User: The target is an Fe2+ or Zn2+ uptake regulation protein from Clostridiaceae, and the binder is a 63-residue minibinder.

Target sequence: MDPRIERIQNILKEYNYKITEGRKEIIEIFVHYDDRHLKVNTIYDLIKDKISLPTVYRTIEILKHTGIINEIVINEERYYELKIYSRKCFHIHFKCDKCNTIYDCYDSWMMVKLLDEKEKIEKQYNTIIYDIVVILNGVCNKCRR

Starting binder: GKIRKFYIFEDKSEEEFDKIVEEFTELAKKFKDKEGKRLSLIISFRGKNKKGKNVLFVIEEIN

Here is the predicted structure of the unmutated complex.
Amino acid sequence: MDPRIERIQNILKEYNYKITEGRKEIIEIFVHYDDRHLKVNTIYDLIKDKISLPTVYRTIEILKHTGIINEIVINEERYYELKIYSRKCFHIHFKCDKCNTIYDCYDSWMMVKLLDEKEKIEKQYNTIIYDIVVILNGVCNKCRR
Amino acid sequence: GKIRKFYIFEDKSEEEFDKIVEEFTELAKKFKDKEGKRLSLIISFRGKNKKGKNVLFVIEEIN
């Protein structure tokens, strides 16, 4: 089981929401698809034998209220994405001091270390962190020569 | 990693946090050696506290 699921459930408990089986399953969907934008119908199709469509909508509102997910409107359609503990919350940028080009970086070792630091901060200061930005300054390979 | 500093900013707008991070980035450019090869690292963590207020944590590393 993904350890992020328990952390998200604890957030709901702090807001005095019960962890129903339906709410747990919707959380699992967002965690599993943490790189996707999801429509309500997609979520419902994954779980429709287990919970009703009105319950899906109510759970979405709870997850929005607690800051666990974002609502995004694209071409008048509503999409939802995991906000906290999402891979999308890591932004690593390298800025070259000579050409001012900004490169976006994806480095798994840095992401693991950033997750560890995030967890330490959340525990020590009793916070929920939803965005991590790393800015590196240096000289890119093109400008070194 | 020779120098590491940790900062906490609370109860500010996202725009105010953007300005704070920008100031750290500008200051980090000053700590380069003669050859301009020193790497500066600014790590910002944005979140919410238990009261739902915006918080920003900044780690500055100068190698």

Where do they meet?

Model: The site is a target strand, roughly Ile128 to Gly138, and the neighbouring helix bearing Glu117, Ile121 and Tyr125. The binder's second strand pairs with that strand through backbone hydrogen bonds. All structures and outcomes here are computed predictions, not measurements. Each design is compared with its parent, the best design so far.

User: Is K32R likely to strengthen binding?

Model: Yes, likely. Lys32, on the binder's helix, forms a salt bridge with target Asp97. Arginine keeps it and also rests against target Asn137, perhaps because its broad guanidinium group can reach both. Binder Thr25 gains contact with target Ile135 too. This design becomes the parent.

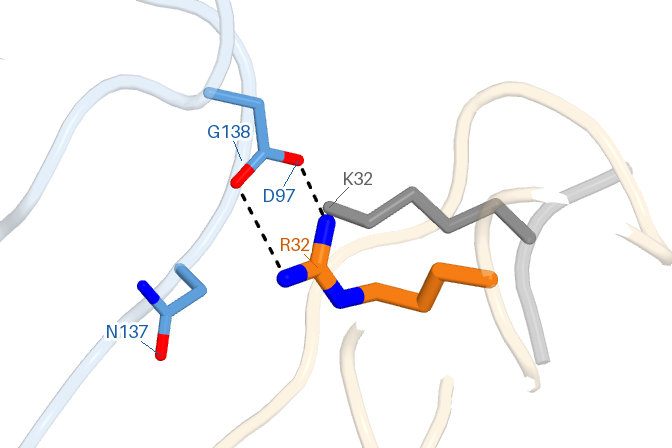
K32R beside target Asp97, Asn137 and Gly138, with the old side chain gray, the new one orange and target residues blue. Dashes in these pictures mark polar contacts in a single prediction; the text goes by what most predictions agree on, which may be fewer bonds.

User: State whether I59T is favourable or unfavourable for binding.

Model: Strongly unfavourable in the prediction. Ile59, on the binder's third strand, lies against target Glu117. With threonine, no reliable bound arrangement emerges. A smaller, polar residue may cover the nonpolar stem of that glutamate poorly.

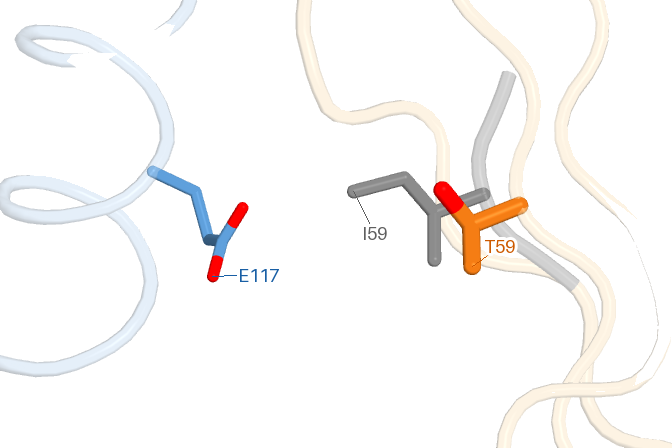
I59T laid onto the parent's pose, with target Glu117.

User: True or false: V21P+N49F binds less tightly than the parent.

Model: True, it is predicted to bind far less tightly. Binder Val21 only grazes target Ile135, as second-strand Asn49 does target Asn126 and Thr127, yet the variant cannot be placed with confidence. Proline may disrupt the helix carrying position 21, though neither substitution is tested alone.

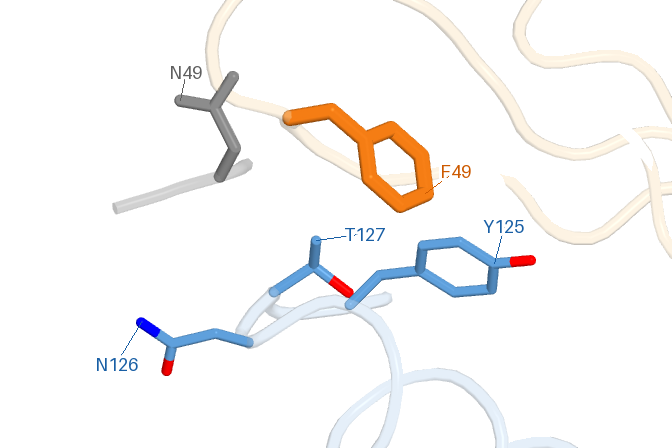
N49F with target Tyr125, Asn126 and Thr127.

User: How would you characterise the impact of F45Y on the bound state?

Model: The modelled bound state is greatly destabilised. Phe45, on the binder's second strand, nestles among target Glu117, Lys118, Ile121, Ile129 and Ile132. Tyrosine adds only a hydroxyl, but leaves no convincing complex. This pocket between helix and strand probably lacks room or a partner for that polar group.

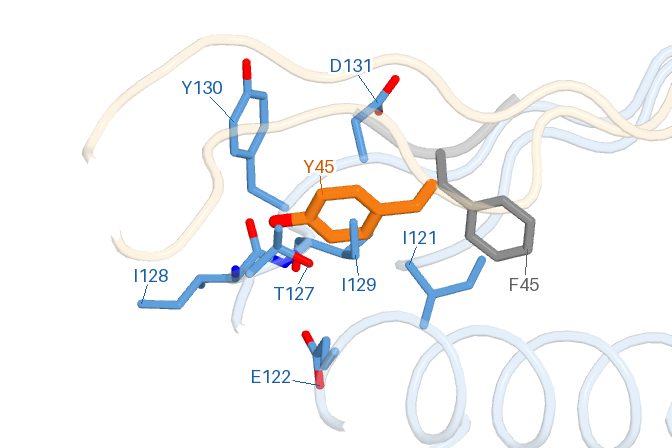
F45Y laid onto the parent's pose, with target residues including Ile121, Glu122 and Ile129.

User: Is F6Y likely to strengthen binding?

Model: No, it probably weakens it. Phe6, on the binder's first strand, touches target Ile121 and Tyr125. Tyrosine instead hydrogen-bonds to target Glu117, while binder Lys29 gains contact with target Asp97. These gains apparently do not repay the lost hydrophobic packing.

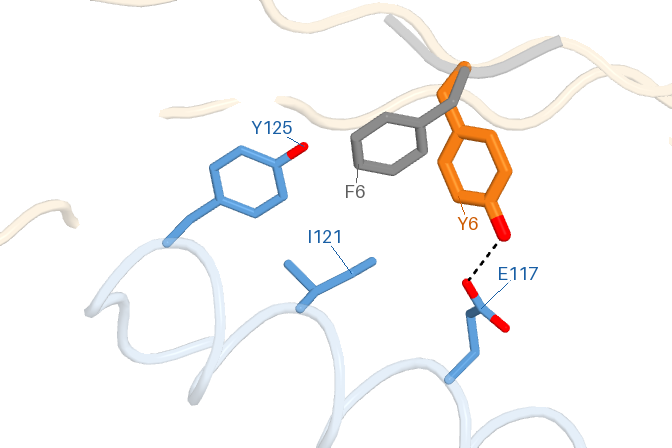
F6Y with target Glu117, Ile121 and Tyr125.

User: Is S40G favourable or unfavourable?

Model: Unfavourable, as computed. Binder Ser40 pairs its backbone with target Asn137, and glycine does the same, but binder Thr25 loses contact with target Ile135. Glycine's flexibility may make the second strand harder to hold in shape.

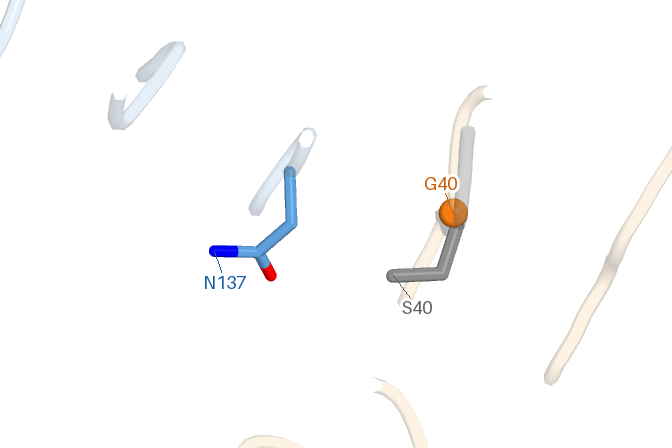
S40G with target Asn137.

User: True or false: I3K binds less tightly than the parent.

Model: True, according to the prediction. Neither residue at this first-strand position touches the target steadily. Elsewhere, binder Arg32 lets go of target Asp97 and Asn137, binder Arg38 meets Asp97, and binder Lys29 presses against the like-charged target Lys95. Those shifts could be costly, but their link to position 3 is unclear.

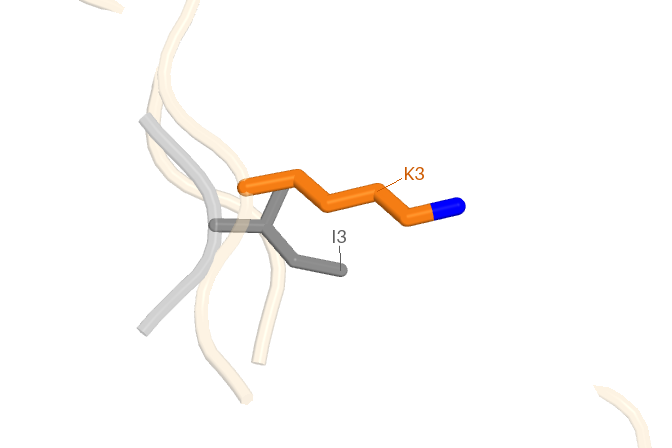
I3K, with no target residue near enough to draw.

User: What does F57K do to the bound state?

Model: It is predicted to destabilise it severely. Phe57, on the binder's third strand, covers target Ile121, Tyr125, Thr127 and Ile129. With lysine there is no dependable docking, plausibly because a flexible, charged chain replaces a flat ring on a largely nonpolar patch.

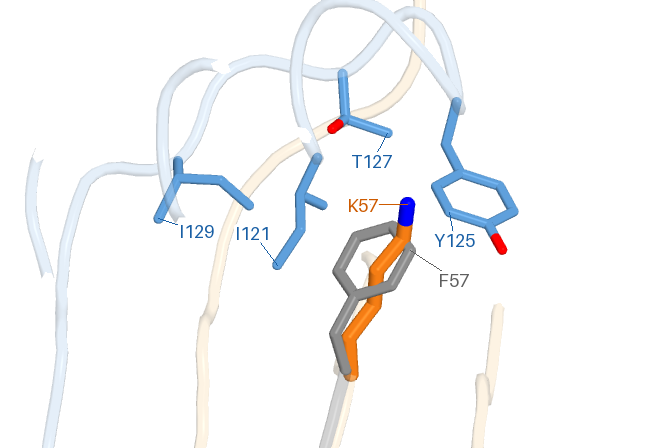
F57K with target Ile121, Tyr125, Thr127 and Ile129.

User: Is T25V likely to strengthen binding?

Model: No, it probably weakens it. Thr25, on the binder's helix, sits against target Ile135, which valine hardly reaches despite its similar size. Binder Arg32 also loses both its contacts, and binder Arg38 takes over the salt bridge to target Asp97. Greater hydrophobicity does not guarantee closer packing.

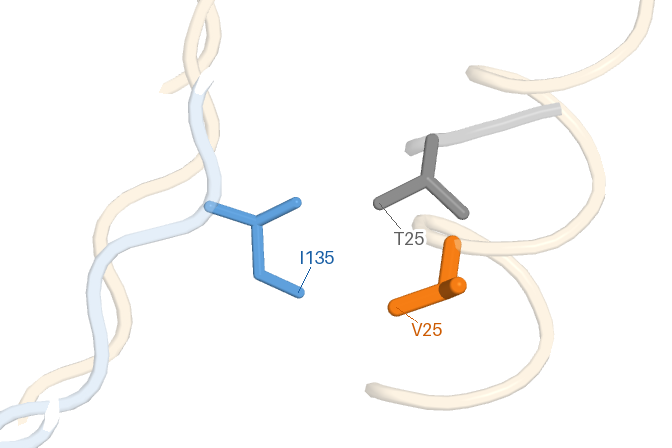
T25V with target Ile135.

User: State whether R46E is favourable or unfavourable.

Model: It is expected to be unfavourable. Like arginine, glutamate at this second-strand position makes backbone bonds to target Tyr130 and Asp131 and leans on Tyr130. However, it brings negative charge near Asp131, suggesting repulsion. Binder Glu14 also loses its hydrogen bond to Tyr130.

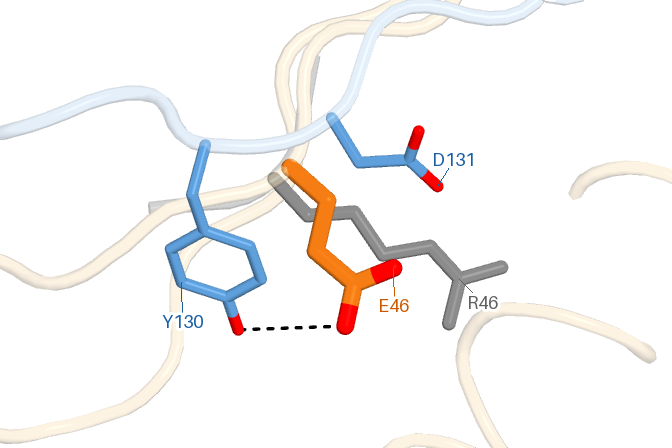
R46E with target Tyr130 and Asp131.

User: True or false: R32T binds less tightly than the parent.

Model: True, predicted binding is weaker. From the binder's helix, threonine still touches and hydrogen-bonds to target Asp97, but arginine's salt bridge and its contact with target Asn137 are gone. Together with K32R, this suggests that both charge and reach matter here.

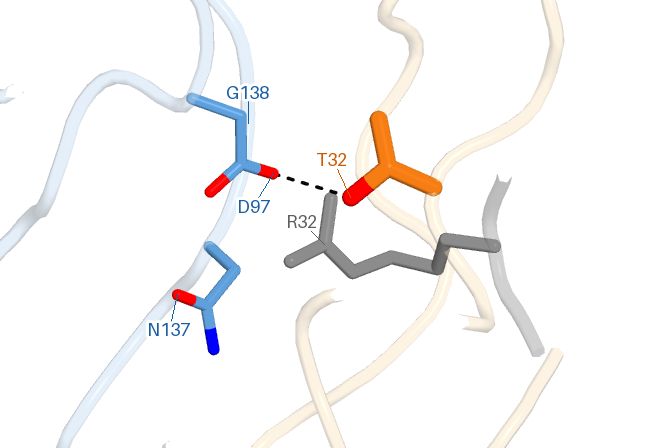
R32T with target Asp97, Asn137 and Gly138.

User: How would you characterise the impact of I42W+K48T?

Model: The computed bound state is destabilised. Both second-strand positions keep their backbone bonds. Tryptophan adds packing against target Val133 and Ile135, while threonine gives up lysine's contact with target Tyr130. Among other shifts, binder Arg32 loses its contacts and binder Phe6 leaves target Ile121. The cost cannot be assigned to either substitution alone.

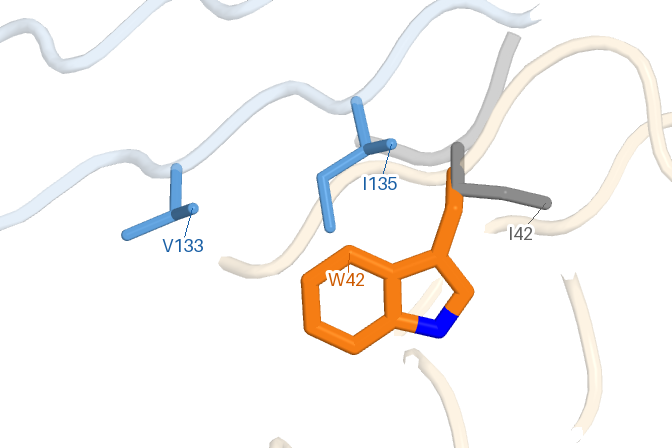
I42W with target Val133 and Ile135.

User: Is S40R likely to strengthen binding?

Model: No, it probably weakens it. The second strand keeps its backbone bond to target Asn137, and binder Arg32 adds packing against target Asp97, but binder Thr25 again leaves target Ile135. Since glycine and arginine share that loss, serine may help position the binder's helix.

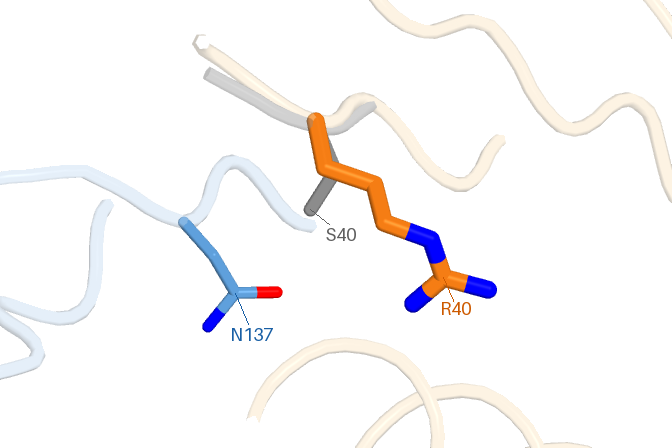
S40R with target Asn137.

User: Is F57W+E61D favourable or unfavourable?

Model: Very unfavourable, by prediction. On the parent's third strand, Phe57 fills the patch around target Ile121 and Tyr125, while Glu61 merely brushes target Lys113. The variant has no trustworthy placement. Tryptophan may be too bulky, although E61D could contribute.

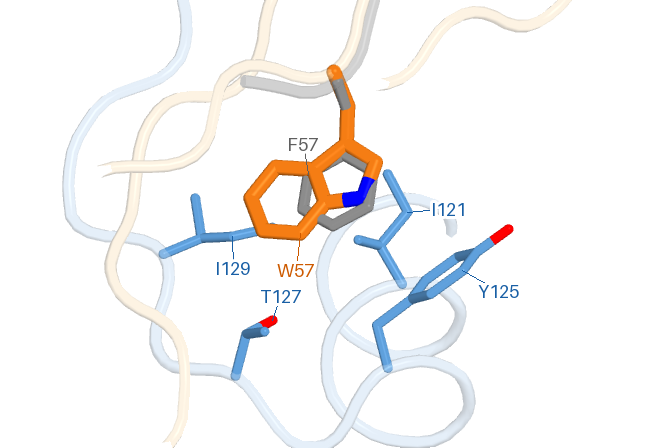
F57W with target Ile121, Tyr125, Thr127 and Ile129.

User: True or false: R4L binds less tightly than the parent.

Model: True, as modelled. Arg4, on the binder's first strand, forms a salt bridge with target Glu117, whereas leucine makes no lasting contact. Losing that charge pair is the simplest explanation, though binder Arg32 also disengages, leaving target Asp97 to binder Arg38.

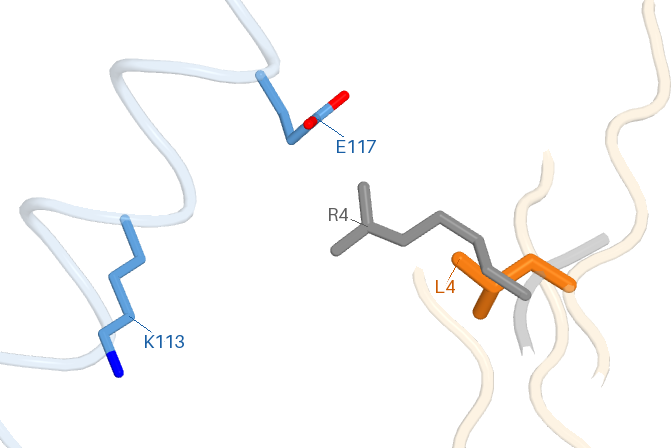
R4L with target Lys113 and Glu117.

User: How does L41I affect the bound state?

Model: The predicted bound state is stabilised. Both residues contact target Leu136 from the binder's second strand, so the contacts do not explain the gain. Isoleucine branches at its beta carbon, which generally suits strands, and may also fit more snugly. This design becomes the parent, retaining K32R.

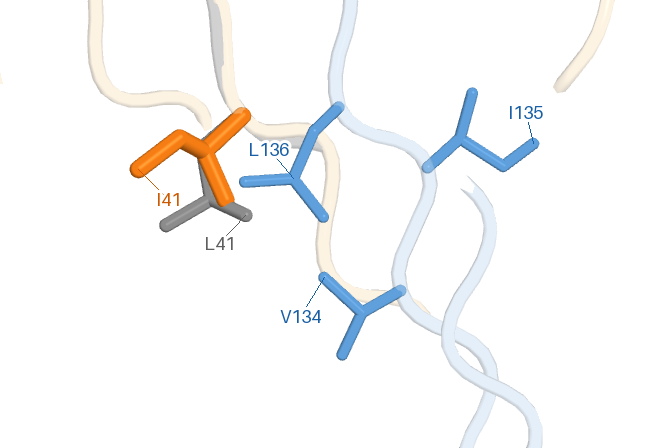
L41I with target Val134, Ile135 and Leu136.

User: Is E14Q+I41V likely to strengthen binding?

Model: No, it probably weakens it greatly. Gln14, on the binder's helix, keeps the hydrogen bond to target Tyr130, and binder Val41 still meets target Leu136. Binder Lys29 nears the like-charged target Lys95, but that hardly explains so large a drop. The lost charge, the shorter side chain or both may matter.

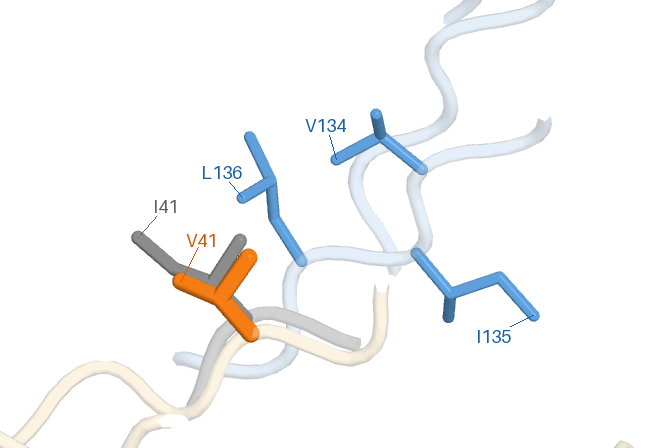
I41V with target Val134, Ile135 and Leu136.

User: State whether G1S+F24L is favourable or unfavourable.

Model: Favourable, in the prediction. Neither the binder's N-terminal residue nor position 24 on its helix contacts the target steadily, before or after. Binder Leu39 gains contact with target Leu136, while binder Phe6 loses target Ile121. The binder may settle differently, but the two effects cannot be separated. Both substitutions pass into the new parent.

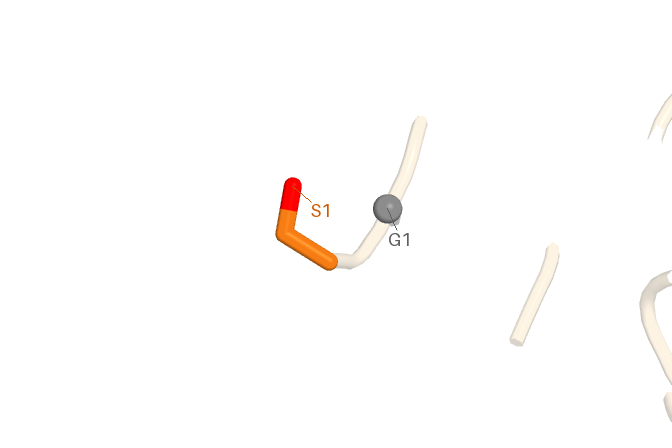
G1S, with no target residue near enough to draw.

User: True or false: K48F+F57P binds less tightly than the parent.

Model: True, it is expected to bind far less tightly. Binder Lys48, on the second strand, pairs with the backbone of target Ile128 and lies against Tyr130, while binder Phe57 covers the patch around target Ile121. The variant yields no credible complex. Proline removes that ring and may break the third strand, though K48F could share the blame.

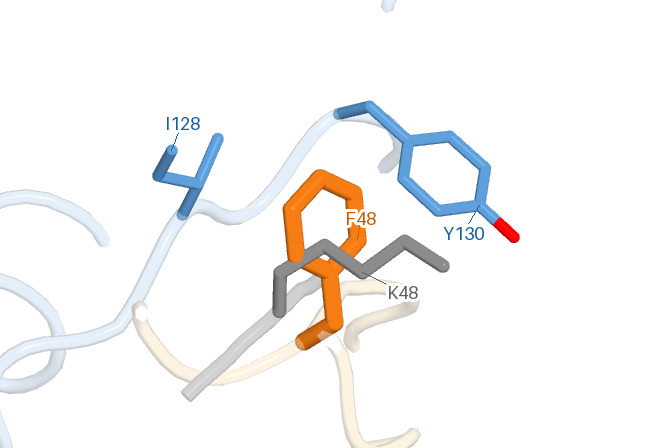
K48F with target Ile128 and Tyr130.

User: Which design is best overall?

Model: The one carrying G1S+F24L+K32R+L41I. It is predicted to bind far better than the starting binder, with a confidently modelled interface.

Final binder: SKIRKFYIFEDKSEEEFDKIVEELTELAKKFRDKEGKRLSIIISFRGKNKKGKNVLFVIEEIN

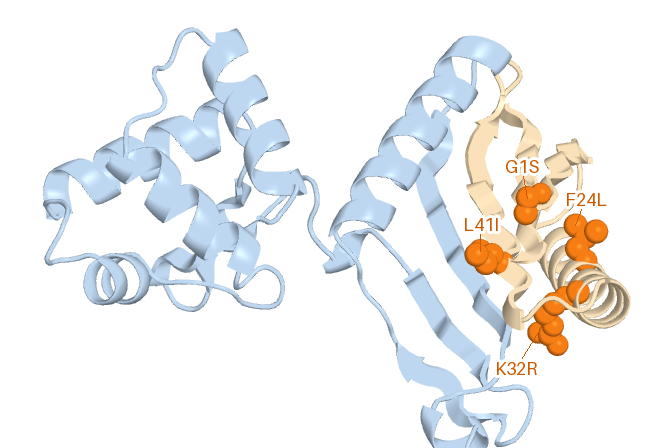
The final complex, with the target pale blue, the binder pale orange and side chains that differ from the start as orange spheres.

User: What does this target want from a binder?

Model: The predictions favour a strand whose backbone, at binder positions 40, 42, 44, 46 and 48, pairs with the target strand from Asn137 back to Ile128. Hydrophobic side chains flank that pairing. Binder Phe45 and Phe57 cover the area around target Ile121 and Ile129, binder Phe6 and Ile59 lie on the target helix, and isoleucine is preferred to leucine at binder position 41, against target Leu136.

Around this core, they favour arginine at binder positions 4, 32 and 46, near target Glu117, Asp97 and Asp131 respectively, and the small polar Thr25 and Ser40 on the binder.

They argue against adding hydroxyls to the rings at binder positions 6 and 45, putting charge at 57 or polarity at 59, and placing an acid beside target Asp131. Prolines within the helix or strands and tryptophans at the interface also look risky, though that evidence comes only from paired substitutions.